Side-chain edits to a nanobody modelled against the flagellar protein FlhE

The target was FlhE, a flagellar protein from Pseudomonadaceae, and the sequence used may represent a single domain.

Target sequence: MPGRERASVPLQPPDLARERRLAEVRWRFSLAPSAQVRAWLCHPQRCIELPHNWGRSDALTGLDAGQPLWFRFRLAPRAEPQPVGAIELIVEYR

The starting binder was a 114-residue nanobody: QVQLVESGGGLVQAGGSLRLSCAASGSISDFDIMGWYRQAPGKQRELVAAIIPGDYTTYADSVKGRFTLSRDNAKNTVYLQMNSLKPEDTAVYYCNVGFDRRYWGQGTQVTVSS

Structure prediction before any mutation:
Amino acid sequence: MPGRERASVPLQPPDLARERRLAEVRWRFSLAPSAQVRAWLCHPQRCIELPHNWGRSDALTGLDAGQPLWFRFRLAPRAEPQPVGAIELIVEYR
Amino acid sequence: QVQLVESGGGLVQAGGSLRLSCAASGSISDFDIMGWYRQAPGKQRELVAAIIPGDYTTYADSVKGRFTLSRDNAKNTVYLQMNSLKPEDTAVYYCNVGFDRRYWGQGTQVTVSS
């Protein structure tokens, strides 16, 4: 549905990520207690769905770490608009 | 469902140029990612260039300064201008849009001879 999805501003990699590969990622974002939102963490080559508003995953392992990452959020059908705040991402490199 | 048709590939001498086009069957202005990927024989498909949220464009390090990605929303088309081509750019080039990675075109062959 148009207008029910949004993407975060892309997070640019630090210079130290050049020529490295992603390993584990850890994320956190704030939702209202009753929020009905699906979330993804995206790399230009692959997005992964995030089952919770914080967690960790190795599903992006091996992708070029010199690329930006961003979040995408989608409201559940008929859900009221929900704020998403305090977006944090910790990236491990290999 | 979106259908994608790549075109513009061919055989070119090293140092030459090609322009790839990707025509989409739906509006591309609503996708948060659209771009080009390539696959050489025996290798995995890799990013070449993509437009991502905020109209930011990202490139693989191997093509920075030589390739330029653009789009024309009125024509539902994404373009890849490839300059200073090298034999290592030889691959099938695929267009892809959207974040779920499920819709790929059939690809267009680019062959760069020395």

The site on FlhE combined strand residues, including Ala7, Trp40, Cys47, Trp70 and Arg72, with loop residues, including Pro10, Pro44, Gln45, Gln67 and Pro68. It thus offered aromatic and proline surfaces interspersed with polar groups. Numbering is sequential along each chain and follows no antibody scheme. All structures and outcomes were computed, and no binding was measured.

In the starting model, the binder's Asp32 and Ile33 (CDR1), Ile52 and Pro53 (CDR2) gathered around target Trp70. Its Thr58 and Tyr59 (CDR2) held target Gln67, its framework Tyr37 and Leu47 met the Pro44 loop, and its Phe99 (CDR3) lay against target Trp40, Cys47 and Arg72. This design served as the current lead at the outset. Every edit below is to the binder, and each variant was compared with the current lead.

Round 1 combined Ile33 to Thr with Pro53 to Val and was predicted to be neutral. The smaller Thr33 only grazed target Pro44 and Trp70, where isoleucine had rested firmly. Val53 kept proline's contacts with target Ala7 and Trp70 and added Pro10, while binder Phe31 settled against target residues 5 to 7. Gains and losses may have balanced, and the current lead was unchanged.

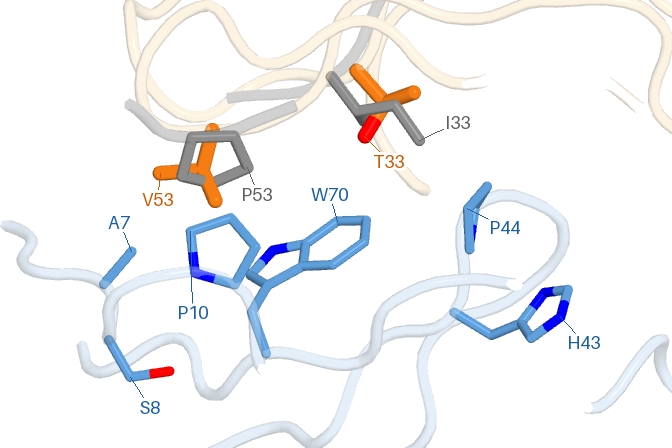
Pro53 to Val and Ile33 to Thr near target Ala7, Pro10, Pro44 and Trp70, with old side chains gray, new ones orange and target residues blue. Only one of the repeated predictions is pictured each time, with dashes for its possible hydrogen bonds; the description keeps to bonds found in a majority of the models.

Round 2 changed Asp32 to Met, Ile52 to His and Thr58 to His, and predicted affinity decreased sharply. The variant could not be placed reliably on the target. The edits removed the carboxylate paired with target Arg72, an aliphatic group lodged among Pro10, Pro68 and Trp70, and a hydrogen-bond partner of Gln67. Any of these losses could have contributed.

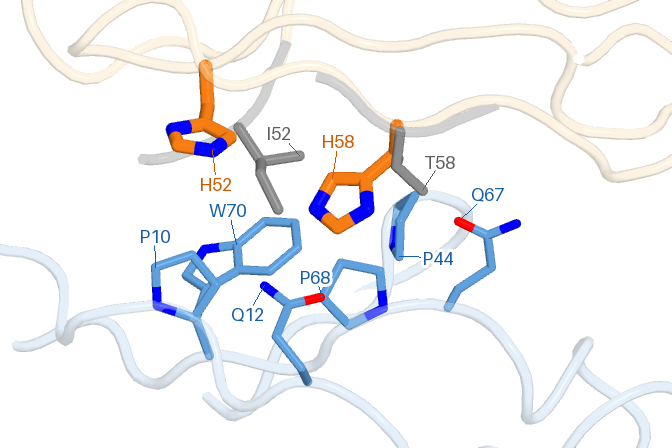
Thr58 to His and Ile52 to His, laid onto the earlier pose, with target Pro10, Gln67, Pro68 and Trp70.

In round 3, Ile33 to Arg and Thr58 to Trp gave a poorer predicted binder. Arg33 exchanged nonpolar contact with target Pro44 and Trp70 for a hydrogen bond to the Pro44 backbone. Trp58 lay along the target's Pro44, Gln45 and Gln67 but lacked threonine's hydrogen bond. The pose shifted and binder Tyr37 lost its hold on the Pro44 loop, suggesting that the larger side chains did not fit the original arrangement.

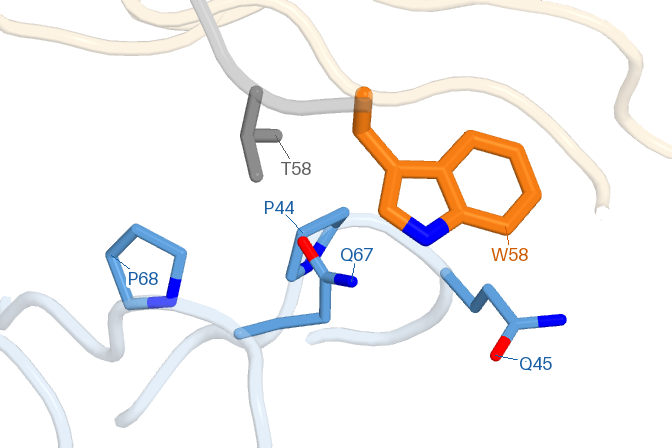
Thr58 to Trp beside target Pro44, Gln45, Gln67 and Pro68.

Round 4 paired Tyr56 to Ser with Tyr59 to Ile, both in CDR2, and left predicted affinity essentially unchanged. Position 56 was marginal with either side chain. Ile59 lost the backbone hydrogen bond to target Gln67, but in CDR3 Asp100 reached target Trp40 and Arg102 bonded to the Pro44 backbone, perhaps compensating. Neither edit was retained.

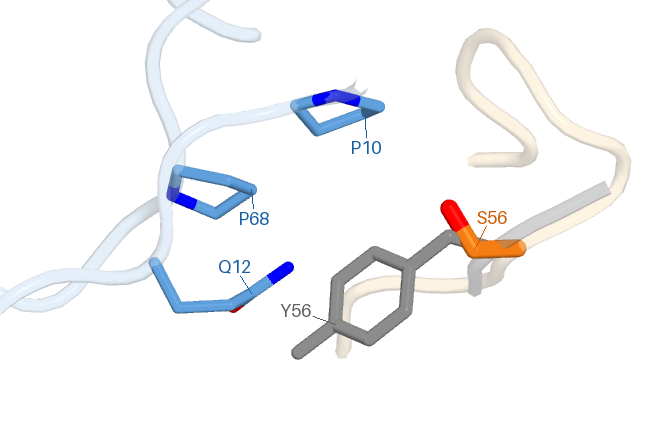
Tyr56 to Ser near target Pro10, Gln12 and Pro68.

The predicted effect of Pro53 to Val with Thr58 to Ile, in round 5, was negative. Val53 again added contact with target Pro10. Ile58 still covered target Pro44 and Pro68 but had no hydroxyl to offer Gln67, and the neighboring backbone bond from binder Tyr59 also disappeared. Because Val53 had been tolerated in round 1, the loss of these polar links was the likelier cause.

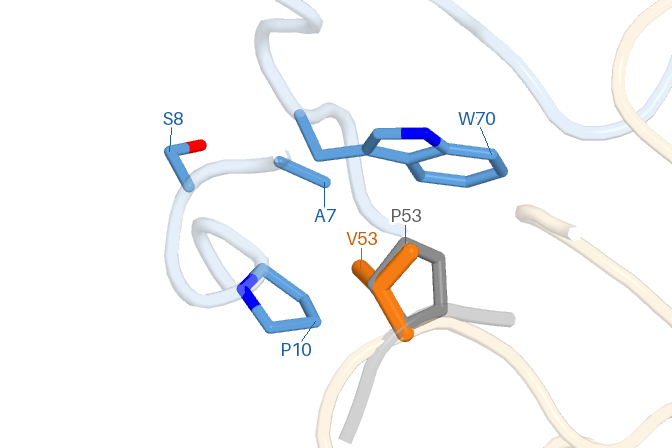
Pro53 to Val with target Ala7, Ser8, Pro10 and Trp70.

Round 6 introduced Ile33 to Tyr, Thr58 to Leu and Phe99 to Met, which together were predicted to be strongly deleterious. No dependable complex emerged. The variant added bulk beside target Trp70, removed the hydroxyl facing Gln67 and replaced the ring lying against Trp40 and Arg72 with a flexible chain. These effects could not be separated.

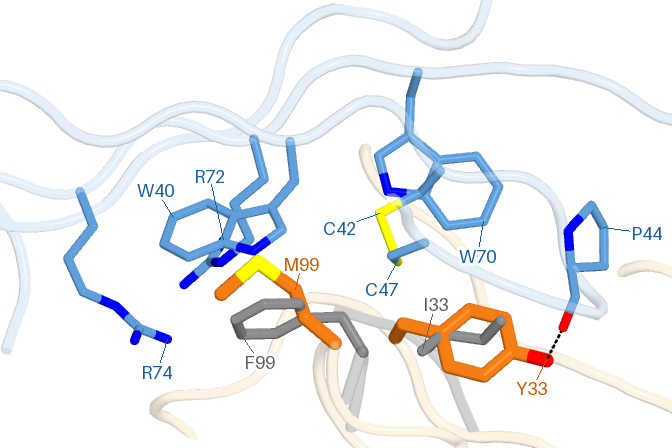
Phe99 to Met and Ile33 to Tyr with target Trp40, Pro44, Cys47, Trp70 and Arg72.

With Ile33 to Tyr and Pro53 to Thr, round 7 produced a much poorer predicted binder. Tyr33 touched target Trp70 but no longer Pro44, and Thr53 left Trp70 for Pro10 while keeping Ala7. The binder's Tyr37, Leu47 and Thr58 all lost contacts with target Pro44 or Gln45. A ring at position 33 may have been too large to let that loop sit closely.

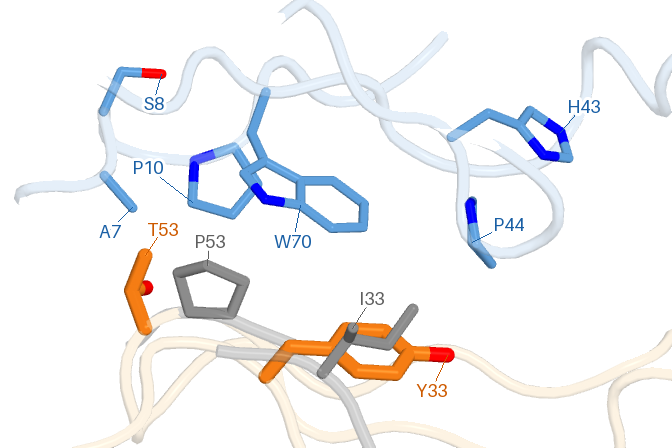
Pro53 to Thr and Ile33 to Tyr with target Ala7, Pro10, Pro44 and Trp70.

Round 8 tested Ile33 to Thr with Arg101 to Asn, in CDR3, and predicted affinity increased. Thr33 lay only lightly against target Trp70 and Arg72, and Asn101 made no lasting contact where arginine had brushed Pro44 and Gln45. Binder Leu47 traded nonpolar contact with target Gln45 for a backbone hydrogen bond. The contacts explained little of the gain, although removing a positive charge may have suited this arginine-rich target. Both edits were carried into the current lead.

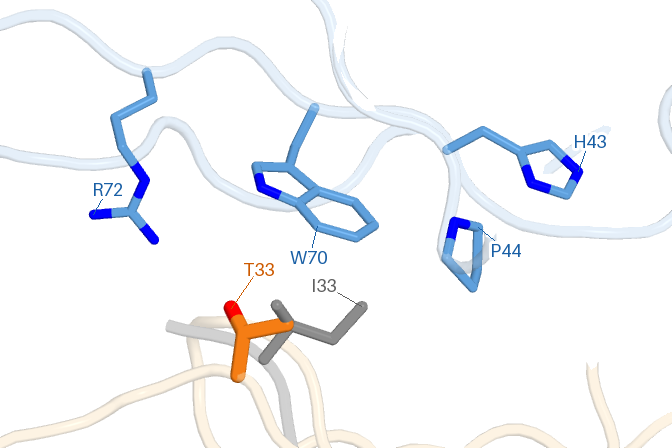
Ile33 to Thr among target His43, Pro44, Trp70 and Arg72.

In round 9, Ala50 to Phe, Ile52 to Asn and Thr58 to Ile had a strongly negative predicted effect. The binding mode became uncertain. Ala50 had sat at the edge of target Pro44, possibly with no room for a ring. Asn52 brought a polar amide to the nonpolar patch of target Pro10, Pro68 and Trp70, and Ile58 again could not hydrogen-bond through its side chain.

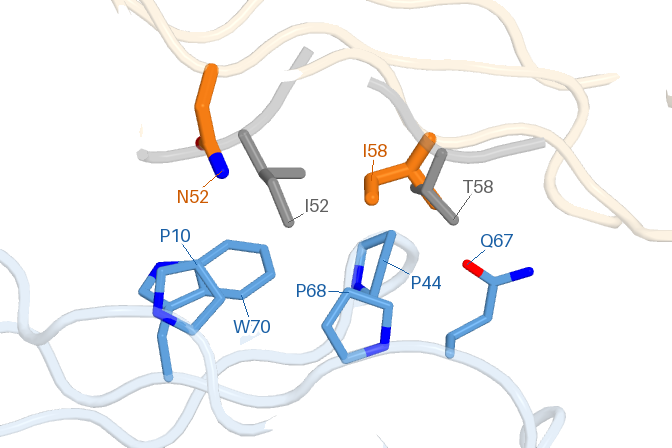
Ile52 to Asn and Thr58 to Ile, superposed on the earlier pose, with target Pro10, Gln67, Pro68 and Trp70.

Pro53 to Val and Tyr59 to Arg, in round 10, decreased predicted affinity substantially. Val53 made its usual contacts with target Ala7, Pro10 and Trp70, and Arg59 preserved the backbone bond to Gln67. Binder Thr58 lost some contact with that glutamine, while binder Asp61 gained a salt bridge to target Arg18. These modest changes did not account for the size of the decline.

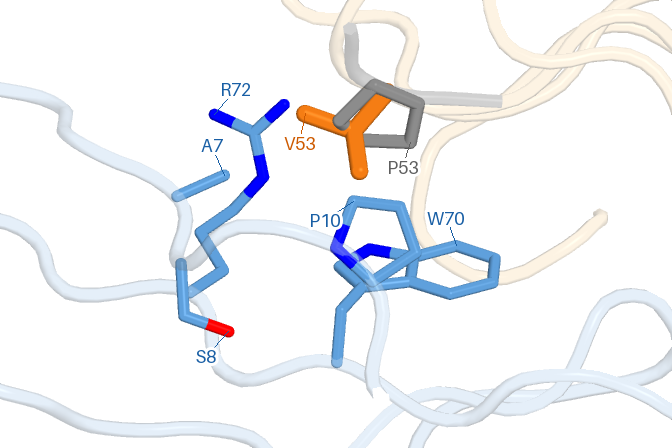
Pro53 to Val with target Ala7, Pro10, Trp70 and Arg72.

Round 11 made Thr58 to Ser, Phe99 to Trp and Asp100 to Tyr, a combination predicted to be deleterious. Ser58 kept the hydrogen bond to target Gln67 but, lacking a methyl group, lost Pro44. Trp99 reached the same residues as phenylalanine. Tyr100 bonded to target Arg38 and rested on Trp40, whereas aspartate had only skirted Arg74. These additions apparently did not offset the lost methyl, negative charge or binder Leu47 hydrogen bond.

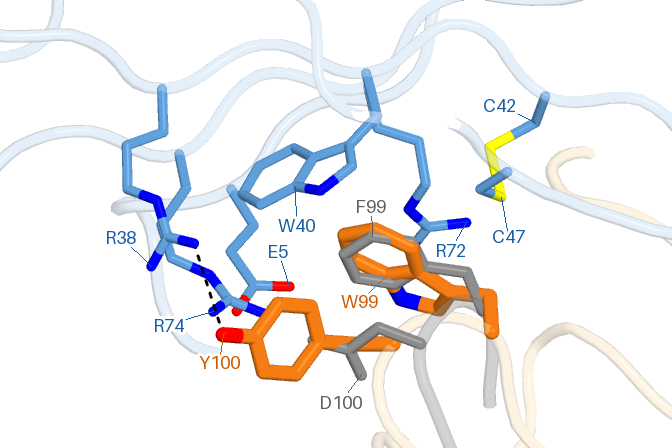
Phe99 to Trp and Asp100 to Tyr with target Arg38, Trp40, Arg72 and Arg74.

Round 12 brought together Phe31 to Leu, Gly54 to Tyr and Asn101 to Asp, yielding a better predicted binder. None of the old residues had engaged the target consistently. In CDR1, Leu31 now nestled against target Glu5, Arg6 and Arg72, with a backbone hydrogen bond to Arg72. In CDR2, Tyr54 lay along target Ala7, Ser8 and Val9 and bonded to the Ala7 backbone. Binder Tyr56 also gained target Val9, and Asp100 bonded to Trp40, although backbone bonds to target Gln45 were lost. Asp101 remained free of the target. Broader coverage of the target's N-terminal segment probably helped, but no edit was isolated, and all three entered the current lead.

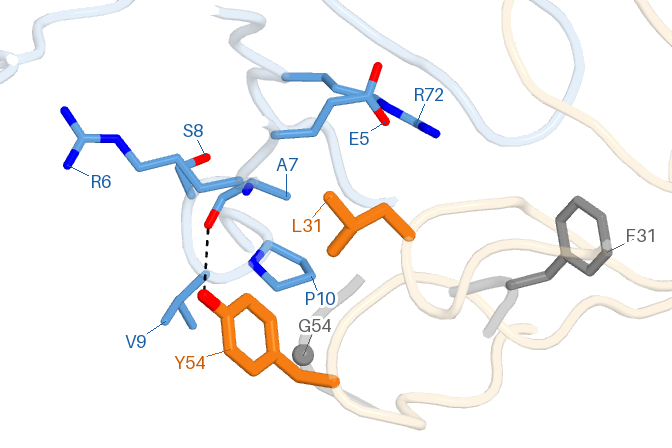
Phe31 to Leu and Gly54 to Tyr, with the old binder laid onto the new pose, beside target Glu5 to Pro10 and Arg72.

In round 13, Asp32 to Trp and Tyr56 to Ala lowered predicted affinity. Trp32 could not form the salt bridge and scarcely reached target Arg72, which binder Leu31 also lost. Ala56 was too short to cover target Val9 and Pro10. Position 56 had been peripheral in round 4, but may have mattered more now that it formed part of the interface.

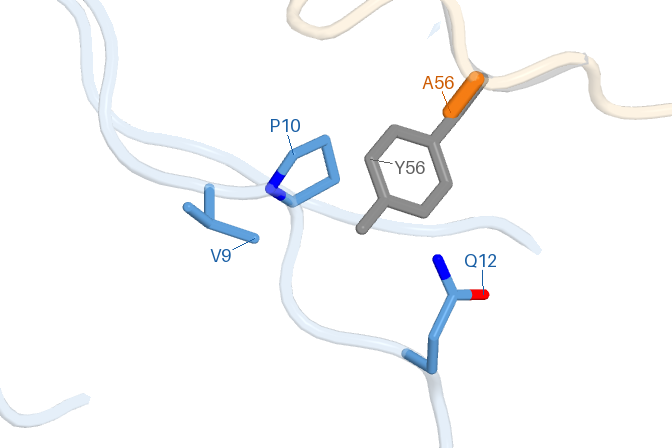
Tyr56 to Ala near target Val9, Pro10 and Gln12.

Round 14 comprised Ser29 to Ala, Asp32 to Thr and Tyr59 to His, and its predicted effect was markedly negative. His59 maintained the backbone bond to target Gln67, and Ala29 gave up only faint contacts. Thr32 lost the salt bridge to target Arg72, and binder Leu31 lost Glu5, Arg6 and its bond to Arg72. This suggested that Asp32 helped hold CDR1 against the target.

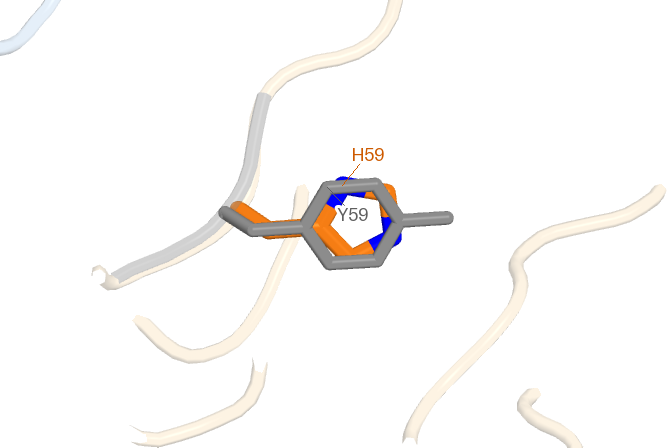
Tyr59 to His, with no target residue close enough to be drawn.

Tyr54 to Lys, Thr58 to Asp and Tyr59 to Leu made the round 15 variant a far poorer predicted binder. Its position on FlhE could not be established. Lysine removed the ring spanning target Ala7 to Val9, and aspartate put a charge beside Pro44 and Pro68, where it would probably be costly to bury. The part played by Leu59 was unclear.

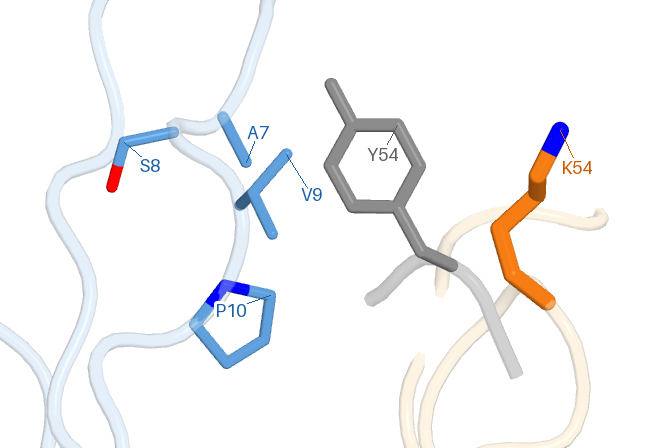
Tyr54 to Lys, placed on the earlier pose, with target Ala7, Ser8, Val9 and Pro10.

For round 16, Leu31 to Asp and Phe99 to Trp were predicted to be deleterious. Asp31 retained the backbone bond to target Arg72 but none of leucine's nonpolar contacts, and the salt bridge from binder Asp32 was lost. Trp99 extended to target Arg74, and binder Asp100 left Trp40 to pair with that arginine. A second carboxylate in CDR1 seemed a poor substitute for a close-fitting hydrocarbon, though Trp99 may have shared responsibility.

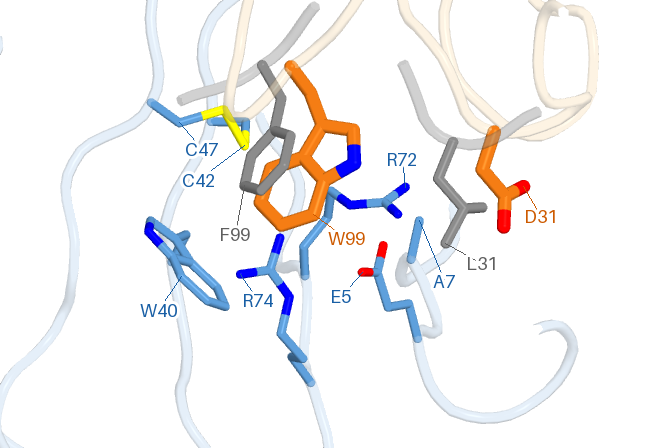
Phe99 to Trp and Leu31 to Asp with target Glu5, Trp40, Arg72 and Arg74.

Round 17 changed Ile52 to Tyr and Tyr54 to Arg, and predicted affinity fell steeply. Tyr52 left target Pro10 and reached Pro44 and Gln67, while Arg54 kept the Ala7 backbone bond but covered only Val9. The binder shifted, breaking the links from its Asp32 to target Arg72 and from its Tyr37 to the Pro44 backbone. The larger ring at position 52 may have displaced it.

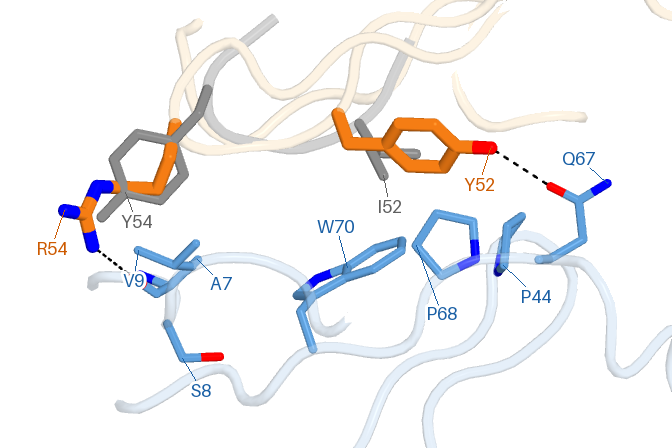
Ile52 to Tyr and Tyr54 to Arg with target Ala7, Val9, Pro44, Gln67 and Trp70.

In round 18, Ser29 to Arg with Tyr59 to Arg had a negative predicted effect. Arg29 lost serine's slight contact with target Glu5 and Arg72, while Arg59 kept the backbone bond to Gln67. Binder Leu31 and Asp100 lost contacts with target Arg72 and Trp40, respectively, and binder Lys64 approached target Arg18. Added positive charge may have been unfavorable, as would also fit round 10.

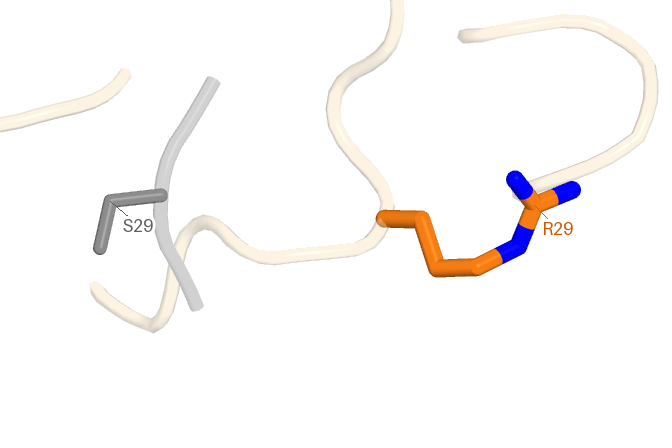
Ser29 to Arg, with the old binder laid onto the new pose and no target residue near enough to be drawn.

The best design overall came from round 12 and carried Phe31 to Leu, Ile33 to Thr, Gly54 to Tyr and Arg101 to Asp, the last by way of Asn. It was a much better predicted binder than the start, and its interface was modelled with confidence.

Final sequence: QVQLVESGGGLVQAGGSLRLSCAASGSISDLDTMGWYRQAPGKQRELVAAIIPYDYTTYADSVKGRFTLSRDNAKNTVYLQMNSLKPEDTAVYYCNVGFDDRYWGQGTQVTVSS

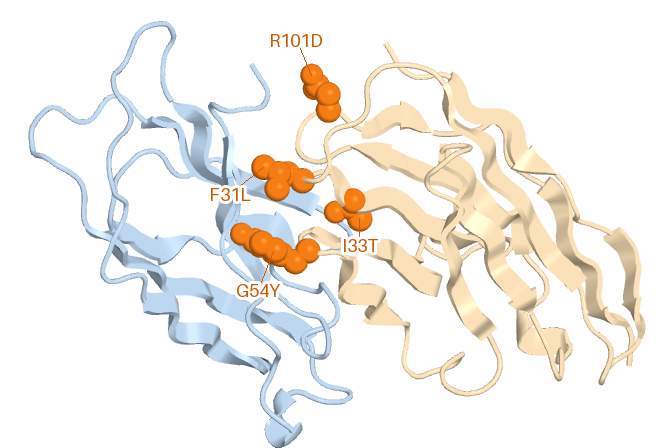
The whole final complex, with the target pale blue, the binder pale orange and side chains that differ from the start as orange spheres.

Taken together, the predictions favored a binder that gripped target Arg72 and Gln67 with specific polar groups and covered the intervening surface with closely fitting side chains. At Arg72, they favored a carboxylate at binder position 32, flanked by aliphatic Leu31 and aromatic Phe99. Around target Trp70, they favored compact residues, namely Thr33, Ile52 and Pro53. Binder Thr58 appeared to supply both a hydroxyl for target Gln67 and a methyl for Pro44, and every variant that replaced it was predicted to be poorer. Aromatic residues at binder positions 54 and 56 suited target Ala7 to Pro10, while framework Tyr37 and Leu47 held the Pro44 loop. The predictions disfavored bulk at positions 33, 52 and 58, loss of Asp32 and added positive charge. Because edits were always made in groups, these preferences remained inferences about individual positions.